# A nanobody against a bacterial hydrolase

The surface this nanobody covers is one helix of a bacterial hydrolase and the loops on either side, a mix of charged side chains and small hydrophobic patches. Every structure and binding effect here is inferred by computation, not observed.

Target: MSTSKNKNRPKVIAVDFDGTLCKFDFPKIGKQLKEHKELLKILINLKKKGHKLILWTNRGDNEKYPVLSQAIKWCSDKGLEFDAVNENLKNQKKISGYSPKIMADIYIDDKCLEFGNLNSQNNTLKFLKKL

Starting nanobody: QVQLVESGGGLVQAGGSLRLSCAASGRTSDLKAMAWFRQAPGKEREFVAAVFFTGGTFYADSVKGRFTISRDNAKNTVFLQMNSLKPEDTAVYYCAADTRYRSYNKAEKYDYWGQGTQVTVSS

Here is the predicted structure of the unmutated complex.
Amino acid sequence: MSTSKNKNRPKVIAVDFDGTLCKFDFPKIGKQLKEHKELLKILINLKKKGHKLILWTNRGDNEKYPVLSQAIKWCSDKGLEFDAVNENLKNQKKISGYSPKIMADIYIDDKCLEFGNLNSQNNTLKFLKKL
Amino acid sequence: QVQLVESGGGLVQAGGSLRLSCAASGRTSDLKAMAWFRQAPGKEREFVAAVFFTGGTFYADSVKGRFTISRDNAKNTVFLQMNSLKPEDTAVYYCAADTRYRSYNKAEKYDYWGQGTQVTVSS
């Protein structure tokens, strides 16, 4: 039996918005398909269990196009609230200094290719070779 | 532990202007949003305007085009410039602040509140 330290510790999950929590329809917020709705429910439950959520999105804010804040409100109104938005968690700075990559244990993004085990590595390599 | 102090309220004639200020002090490094709400006697507290520290600003439909919310980044002070005031804008105006990334127009999503400042618009 592995140590409980790694198995049971809270995870930091970086979550994209457009194409992941809803259909891509930027700058508007797209409709949710069945799987988007299920993902949102699962993330709410994971946060209740003590996991931390980072919203990691290309959306930004300005006075004319506050599209990041609109996404935050949309999620909040549906019960999904994030511990950080487009930034690392406050207490999670890297030992080796600053990096623009968000530090998380898990990344959820519709534009990601999985590479974490041999099967996903093989599938991703096959996909990339066909480009 | 954030403290909010409003100022700038008062009596003004219809068509006039006022500028409200809200100064935040204490542990302000965690602030994500500040907002103005207002409450007339016998009515529910209603959303007026909000600013997210990411840069977004939002307004209730009843004040859009007349009110402007702005922020002094250096001092964690938020302002509400109120132009073309109407008697129906008469209310106690409350400053609110939130340290979490949440909805901007729901009073229950704001953990810190000021004492309120009276705005009275005479006809």

Numbering is sequential along each chain and follows no antibody scheme. Each candidate mutates the parent, the best nanobody so far.

## CDR3 along the target helix

Do Ser103→Thr and Asn105→Lys make the binder stickier?

Result: No, it is predicted to be far less sticky. In the parent, Ser103 hydrogen-bonds to target Ser76 and Asp77, while Asn105 grazes target Lys73. The candidate has no reliable pose. An added methyl may crowd the helix, or the two lysines may repel each other.

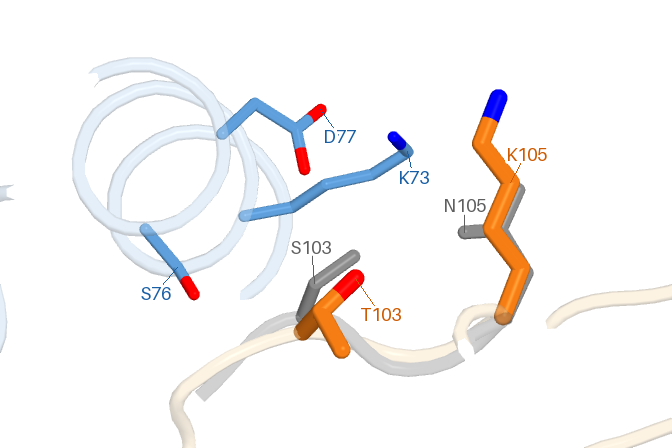
Ser103→Thr and Asn105→Lys overlaid on the parent's pose near target Lys73, Ser76 and Asp77, with old side chains gray, new ones orange and target residues blue. The close-ups each come from a single predicted structure, whose polar contacts are dashed; some don't hold up in repeat predictions, and the text doesn't count them.

True or false: with Asn105→Tyr, the binder no longer binds as well as the parent.

Result: True, predicted binding is much weaker. Asparagine only brushes target Lys73, yet with tyrosine no dependable pose emerges. A large ring probably fits poorly here.

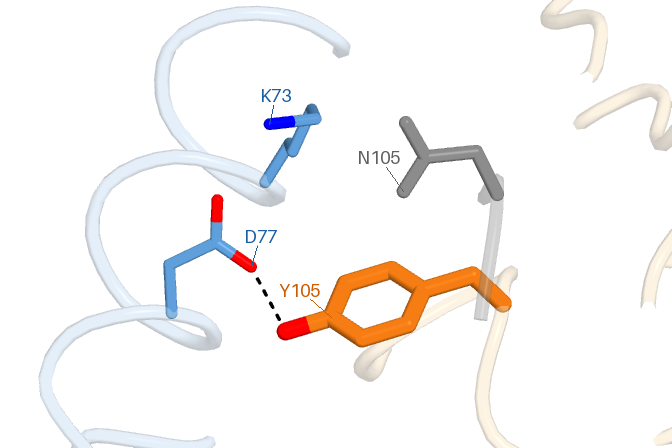
Asn105→Tyr beside target Lys73 and Asp77.

## CDR2, CDR3 and the flanking loops

Is the candidate with Gly55→Tyr and Ser103→Glu a stronger binder?

Result: No, it is modelled as far weaker, with no trustworthy pose. Gly55 skims target Asp61, Asn62 and Glu63, where tyrosine may lack room. Glutamate would put a negative charge where serine bonds to the acidic target Asp77. Either could be responsible.

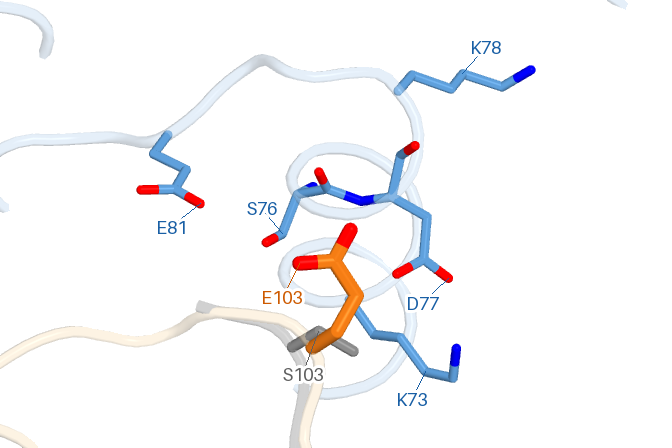
Ser103→Glu overlaid on the parent's pose near target Lys73, Ser76 and Asp77.

Does Gly56→Pro improve complementarity at the interface?

Result: No, computed binding worsens. Gly56 lightly touches target Asp61, Asn62, Pro66 and Ser69, whereas the candidate's placement is uncertain. Proline restricts the backbone and lacks an amide hydrogen, which may not suit this turn.

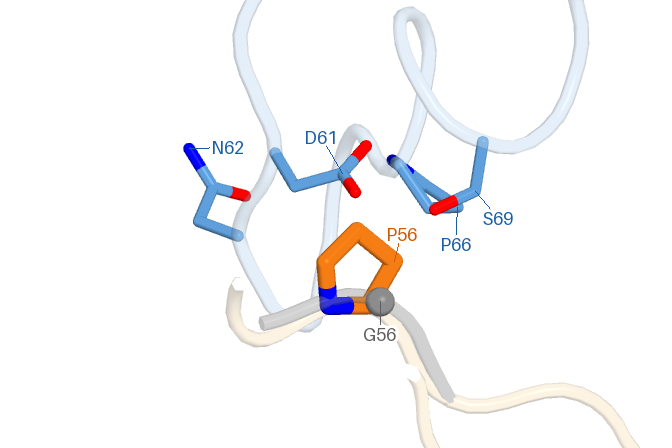
Gly56→Pro overlaid on the parent's pose near target Asp61, Asn62, Pro66 and Ser69.

Do Tyr101→Ala and Tyr104→Phe make the nanobody stickier?

Result: No, it is expected to be less sticky. Tyr101 lies against target Ile72, Asp83, Ala84 and Val85 and hydrogen-bonds to Glu87, while Tyr104 rests on target Lys73. No firm pose remains. Losing a whole ring seems costlier than losing a hydroxyl, but neither mutation is tested alone.

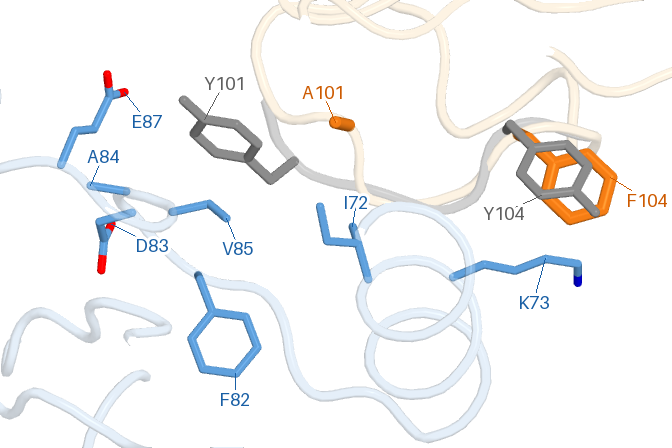
Tyr101→Ala and Tyr104→Phe overlaid on the parent's pose near target Ile72, Lys73, Val85 and Glu87.

True or false: Asn105→Asp leaves the binder holding on less well than the parent.

Result: False, it is predicted to bind far better and becomes the parent. Aspartate packs against target Lys73 and forms a salt bridge, replacing a glancing contact. The shape is nearly unchanged, so charge is the likely cause, despite the like-charged target Asp77 nearby. Binder Phe53 also settles onto target Ile72 and Val85, and binder Tyr104 onto target Ser69, while binder Tyr101 leaves Ile72.

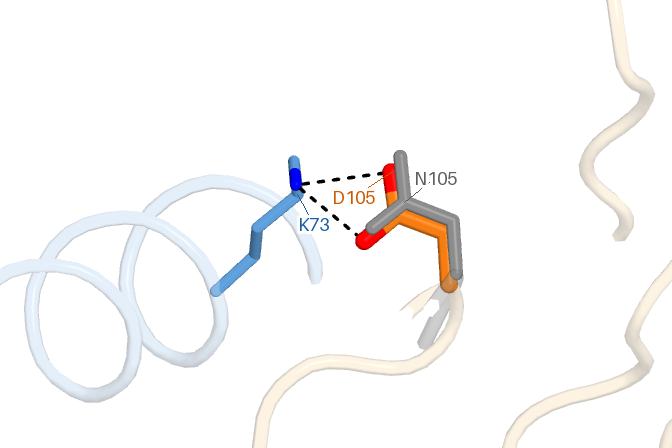
Asn105→Asp beside target Lys73.

Do Tyr101→Met and Arg102→Lys give a stronger binder?

Result: No, a much weaker one is predicted. Lysine packs against target Glu81 as arginine does. Methionine reaches target Ile72 but gives up tyrosine's contacts with Asp83, Ala84, Val85 and Glu87. Binder Phe52 and Phe53 lose packing too, and new polar contacts elsewhere do not compensate. The missing ring is the likelier cause, though the pairing leaves that open.

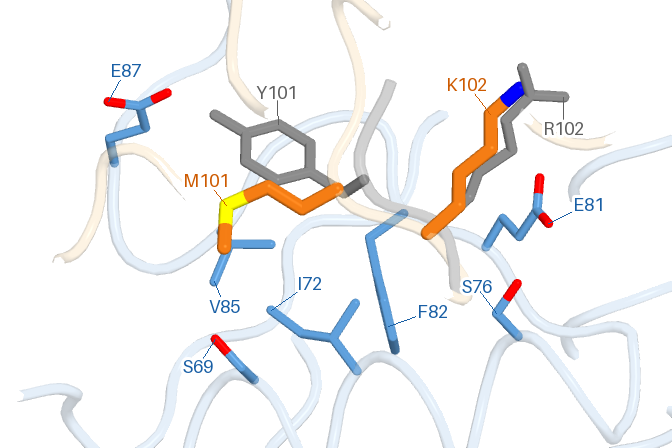
Tyr101→Met and Arg102→Lys near target Ile72, Glu81, Val85 and Glu87.

Does Gly56→Asp improve the fit to the target?

Result: No, modelled binding worsens sharply, and no pose is convincing. Gly56 just touches target Asp61, so aspartate plausibly brings both crowding and charge repulsion.

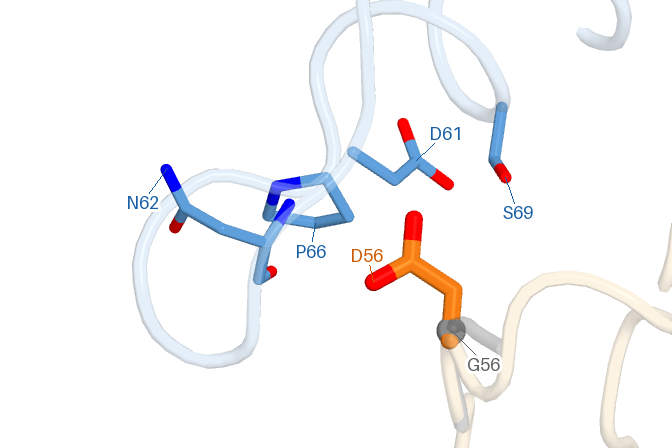
Gly56→Asp overlaid on the parent's pose near target Asp61, Asn62, Pro66 and Ser69.

## Across the three binding loops

Do Leu31→Ile and Phe58→His make this binder stickier?

Result: Yes, it is computed to be far stickier, and both mutations carry forward. Neither residue at 31 steadily touches the target. Histidine keeps phenylalanine's packing on target Pro66 and Ser69, and its polar ring adds a hydrogen bond to Ser69.

Elsewhere, binder Lys32 gains a salt bridge to target Glu87, the Gly56 backbone bonds to target Asp61, and Tyr101 returns to target Ile72. Binder Phe53 loses its packing, and Thr54 its bond to target Ser69. Histidine offers the more direct explanation, but isoleucine could contribute by reshaping CDR1.

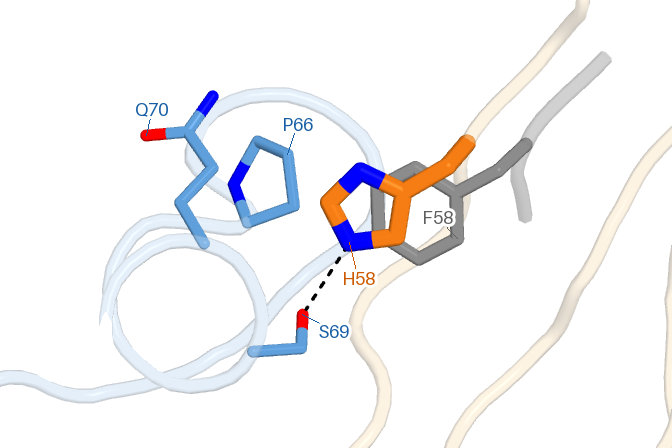
Phe58→His near target Pro66, Ser69 and Gln70.

True or false: with Asp30→Asn and Asp105→Asn, the nanobody binds less well than the parent.

Result: True, far less well by prediction. The neutral amides lose the salt bridges to target Lys90 and Lys73 respectively, and binder Gly56 loses its bond to target Asp61. This agrees with the earlier single mutation at 105, but leaves Asp30's share unknown.

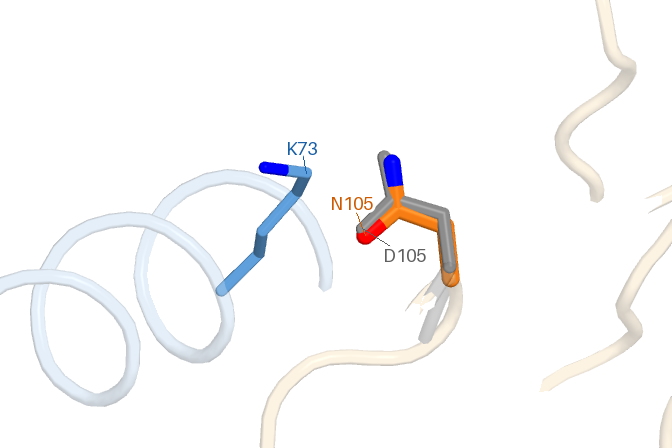
Asp105→Asn beside target Lys73.

Is the Arg102→Tyr candidate a stronger binder?

Result: No, it is expected to be much weaker and has no reliable pose. Arginine lies against target Glu81, where a flexible, positive side chain presumably suits better than a rigid, neutral ring.

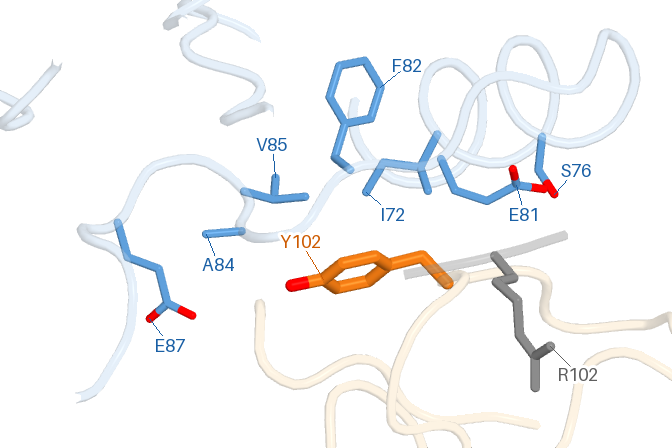
Arg102→Tyr near target Ser76, Glu81 and Phe82.

## The CDR2 turn and the helix face

Does Thr54→Leu improve complementarity?

Result: No, predicted binding is about unchanged, so threonine stays. It hydrogen-bonds to target Asp61 and packs against Asp61 and Leu68, whereas leucine only grazes both. The contacts do not explain why this costs so little.

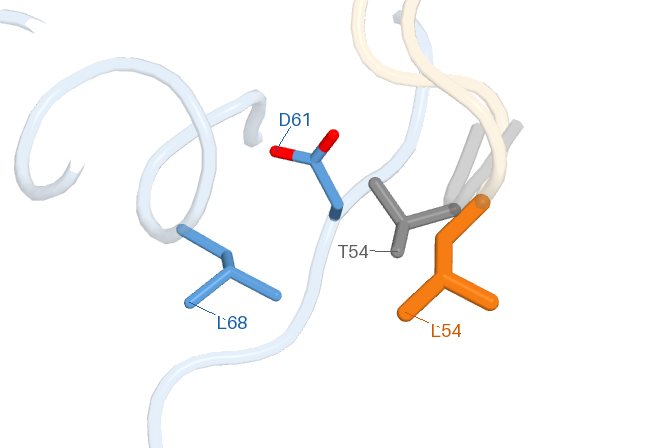
Thr54→Leu near target Asp61 and Leu68.

Does Gly56→Tyr make the binder stickier?

Result: No, it is modelled as far less sticky. The ring packs against target Asp61, Asn62 and Pro66, but the backbone bond to Asp61 disappears. Also lost are the contacts of binder Lys32, Thr54 and His58 with target Glu87, Leu68 and Ser69 respectively, although binder Phe53 and Tyr104 gain packing. Together with proline and aspartate, this suggests that the turn needs glycine's small size or backbone freedom.

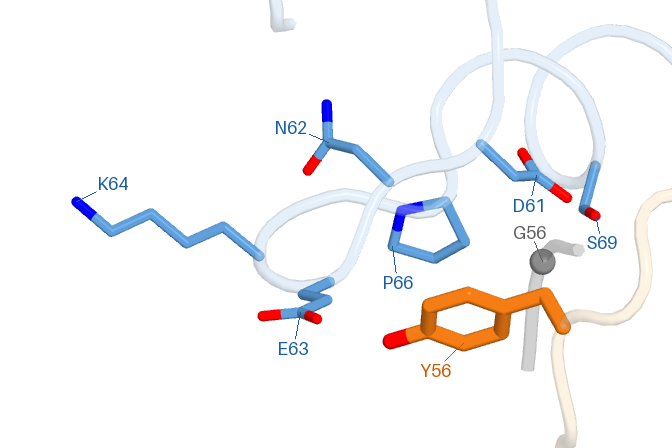
Gly56→Tyr near target Asp61, Asn62 and Pro66.

True or false: Ser103→Leu and Tyr104→Gln weaken binding relative to the parent.

Result: True, computed binding falls steeply, and the pose is uncertain. Ser103 hydrogen-bonds to target Lys73, Ser76 and Asp77, and Tyr104 rests on Lys73. Leucine has no hydroxyl and glutamine no ring, so either could be the cause.

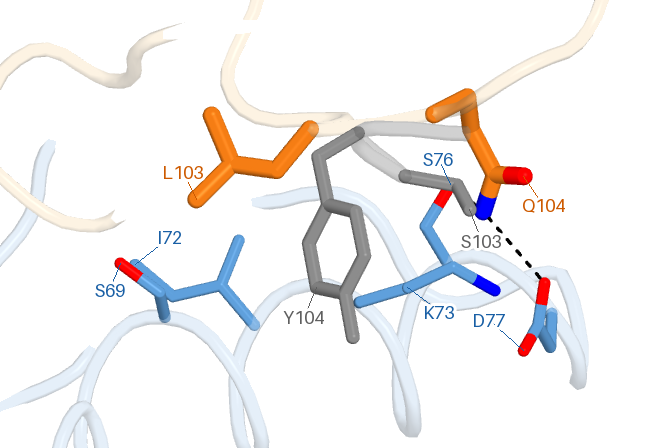
Ser103→Leu and Tyr104→Gln overlaid on the parent's pose near target Lys73, Ser76 and Asp77.

Is the Thr57→Val candidate a stronger binder?

Result: No, it is predicted to bind about as well, and the parent stays. Threonine brushes target Asn62, Glu63 and Pro66, while the similarly shaped valine packs against Glu63. The hydroxyl appears to matter little here.

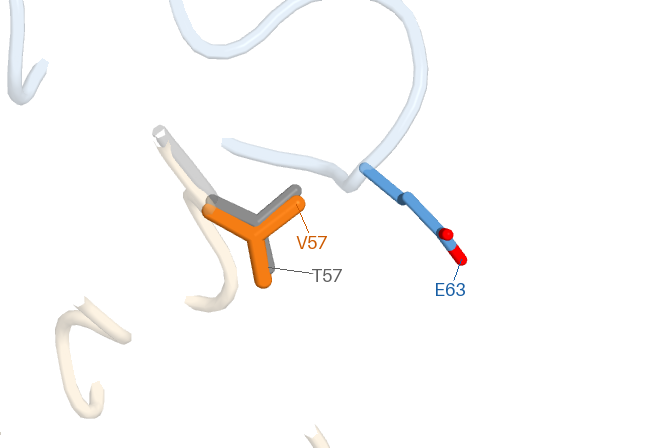
Thr57→Val beside target Glu63.

## What this target wants

The best design carries Leu31→Ile, Phe58→His and Asn105→Asp. It has a confidently modelled interface and is predicted to bind far better than the starting nanobody.

Final nanobody: QVQLVESGGGLVQAGGSLRLSCAASGRTSDIKAMAWFRQAPGKEREFVAAVFFTGGTHYADSVKGRFTISRDNAKNTVFLQMNSLKPEDTAVYYCAADTRYRSYDKAEKYDYWGQGTQVTVSS

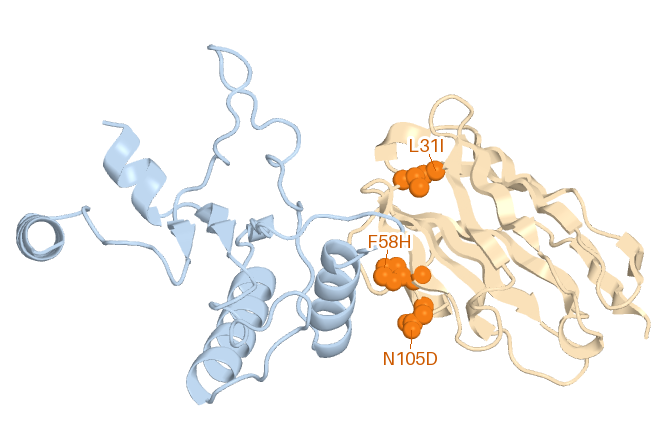
The final complex, with the target pale blue, the binder pale orange and side chains that differ from the start as orange spheres.

The predictions favor matched charges, most clearly binder Asp105 against target Lys73. Binder Asp30, Lys32, Lys106 and Lys109 also pair with target Lys90, Glu87, Asp77 and Glu81 respectively, though none is tested alone, and binder Arg102 is preferred to tyrosine beside Glu81.

They also favor keeping the binder's small, polar Ser103 against the helix, Tyr104 on target Lys73 and Tyr101 across the patch around target Val85, all on evidence from paired mutations. In CDR2, Phe52 covers target Ser69 and Ile72, glycine is preferred at 56, and a hydrogen-bonding ring at 58 is favored in combination with Ile31. Binder positions 54 and 57 tolerate the hydrophobic replacements tried.

The predictions argue against replacing Gly56, putting tyrosine at 102 or 105, and neutralizing Asp105, and more tentatively against enlarging Ser103 or removing the ring at 101.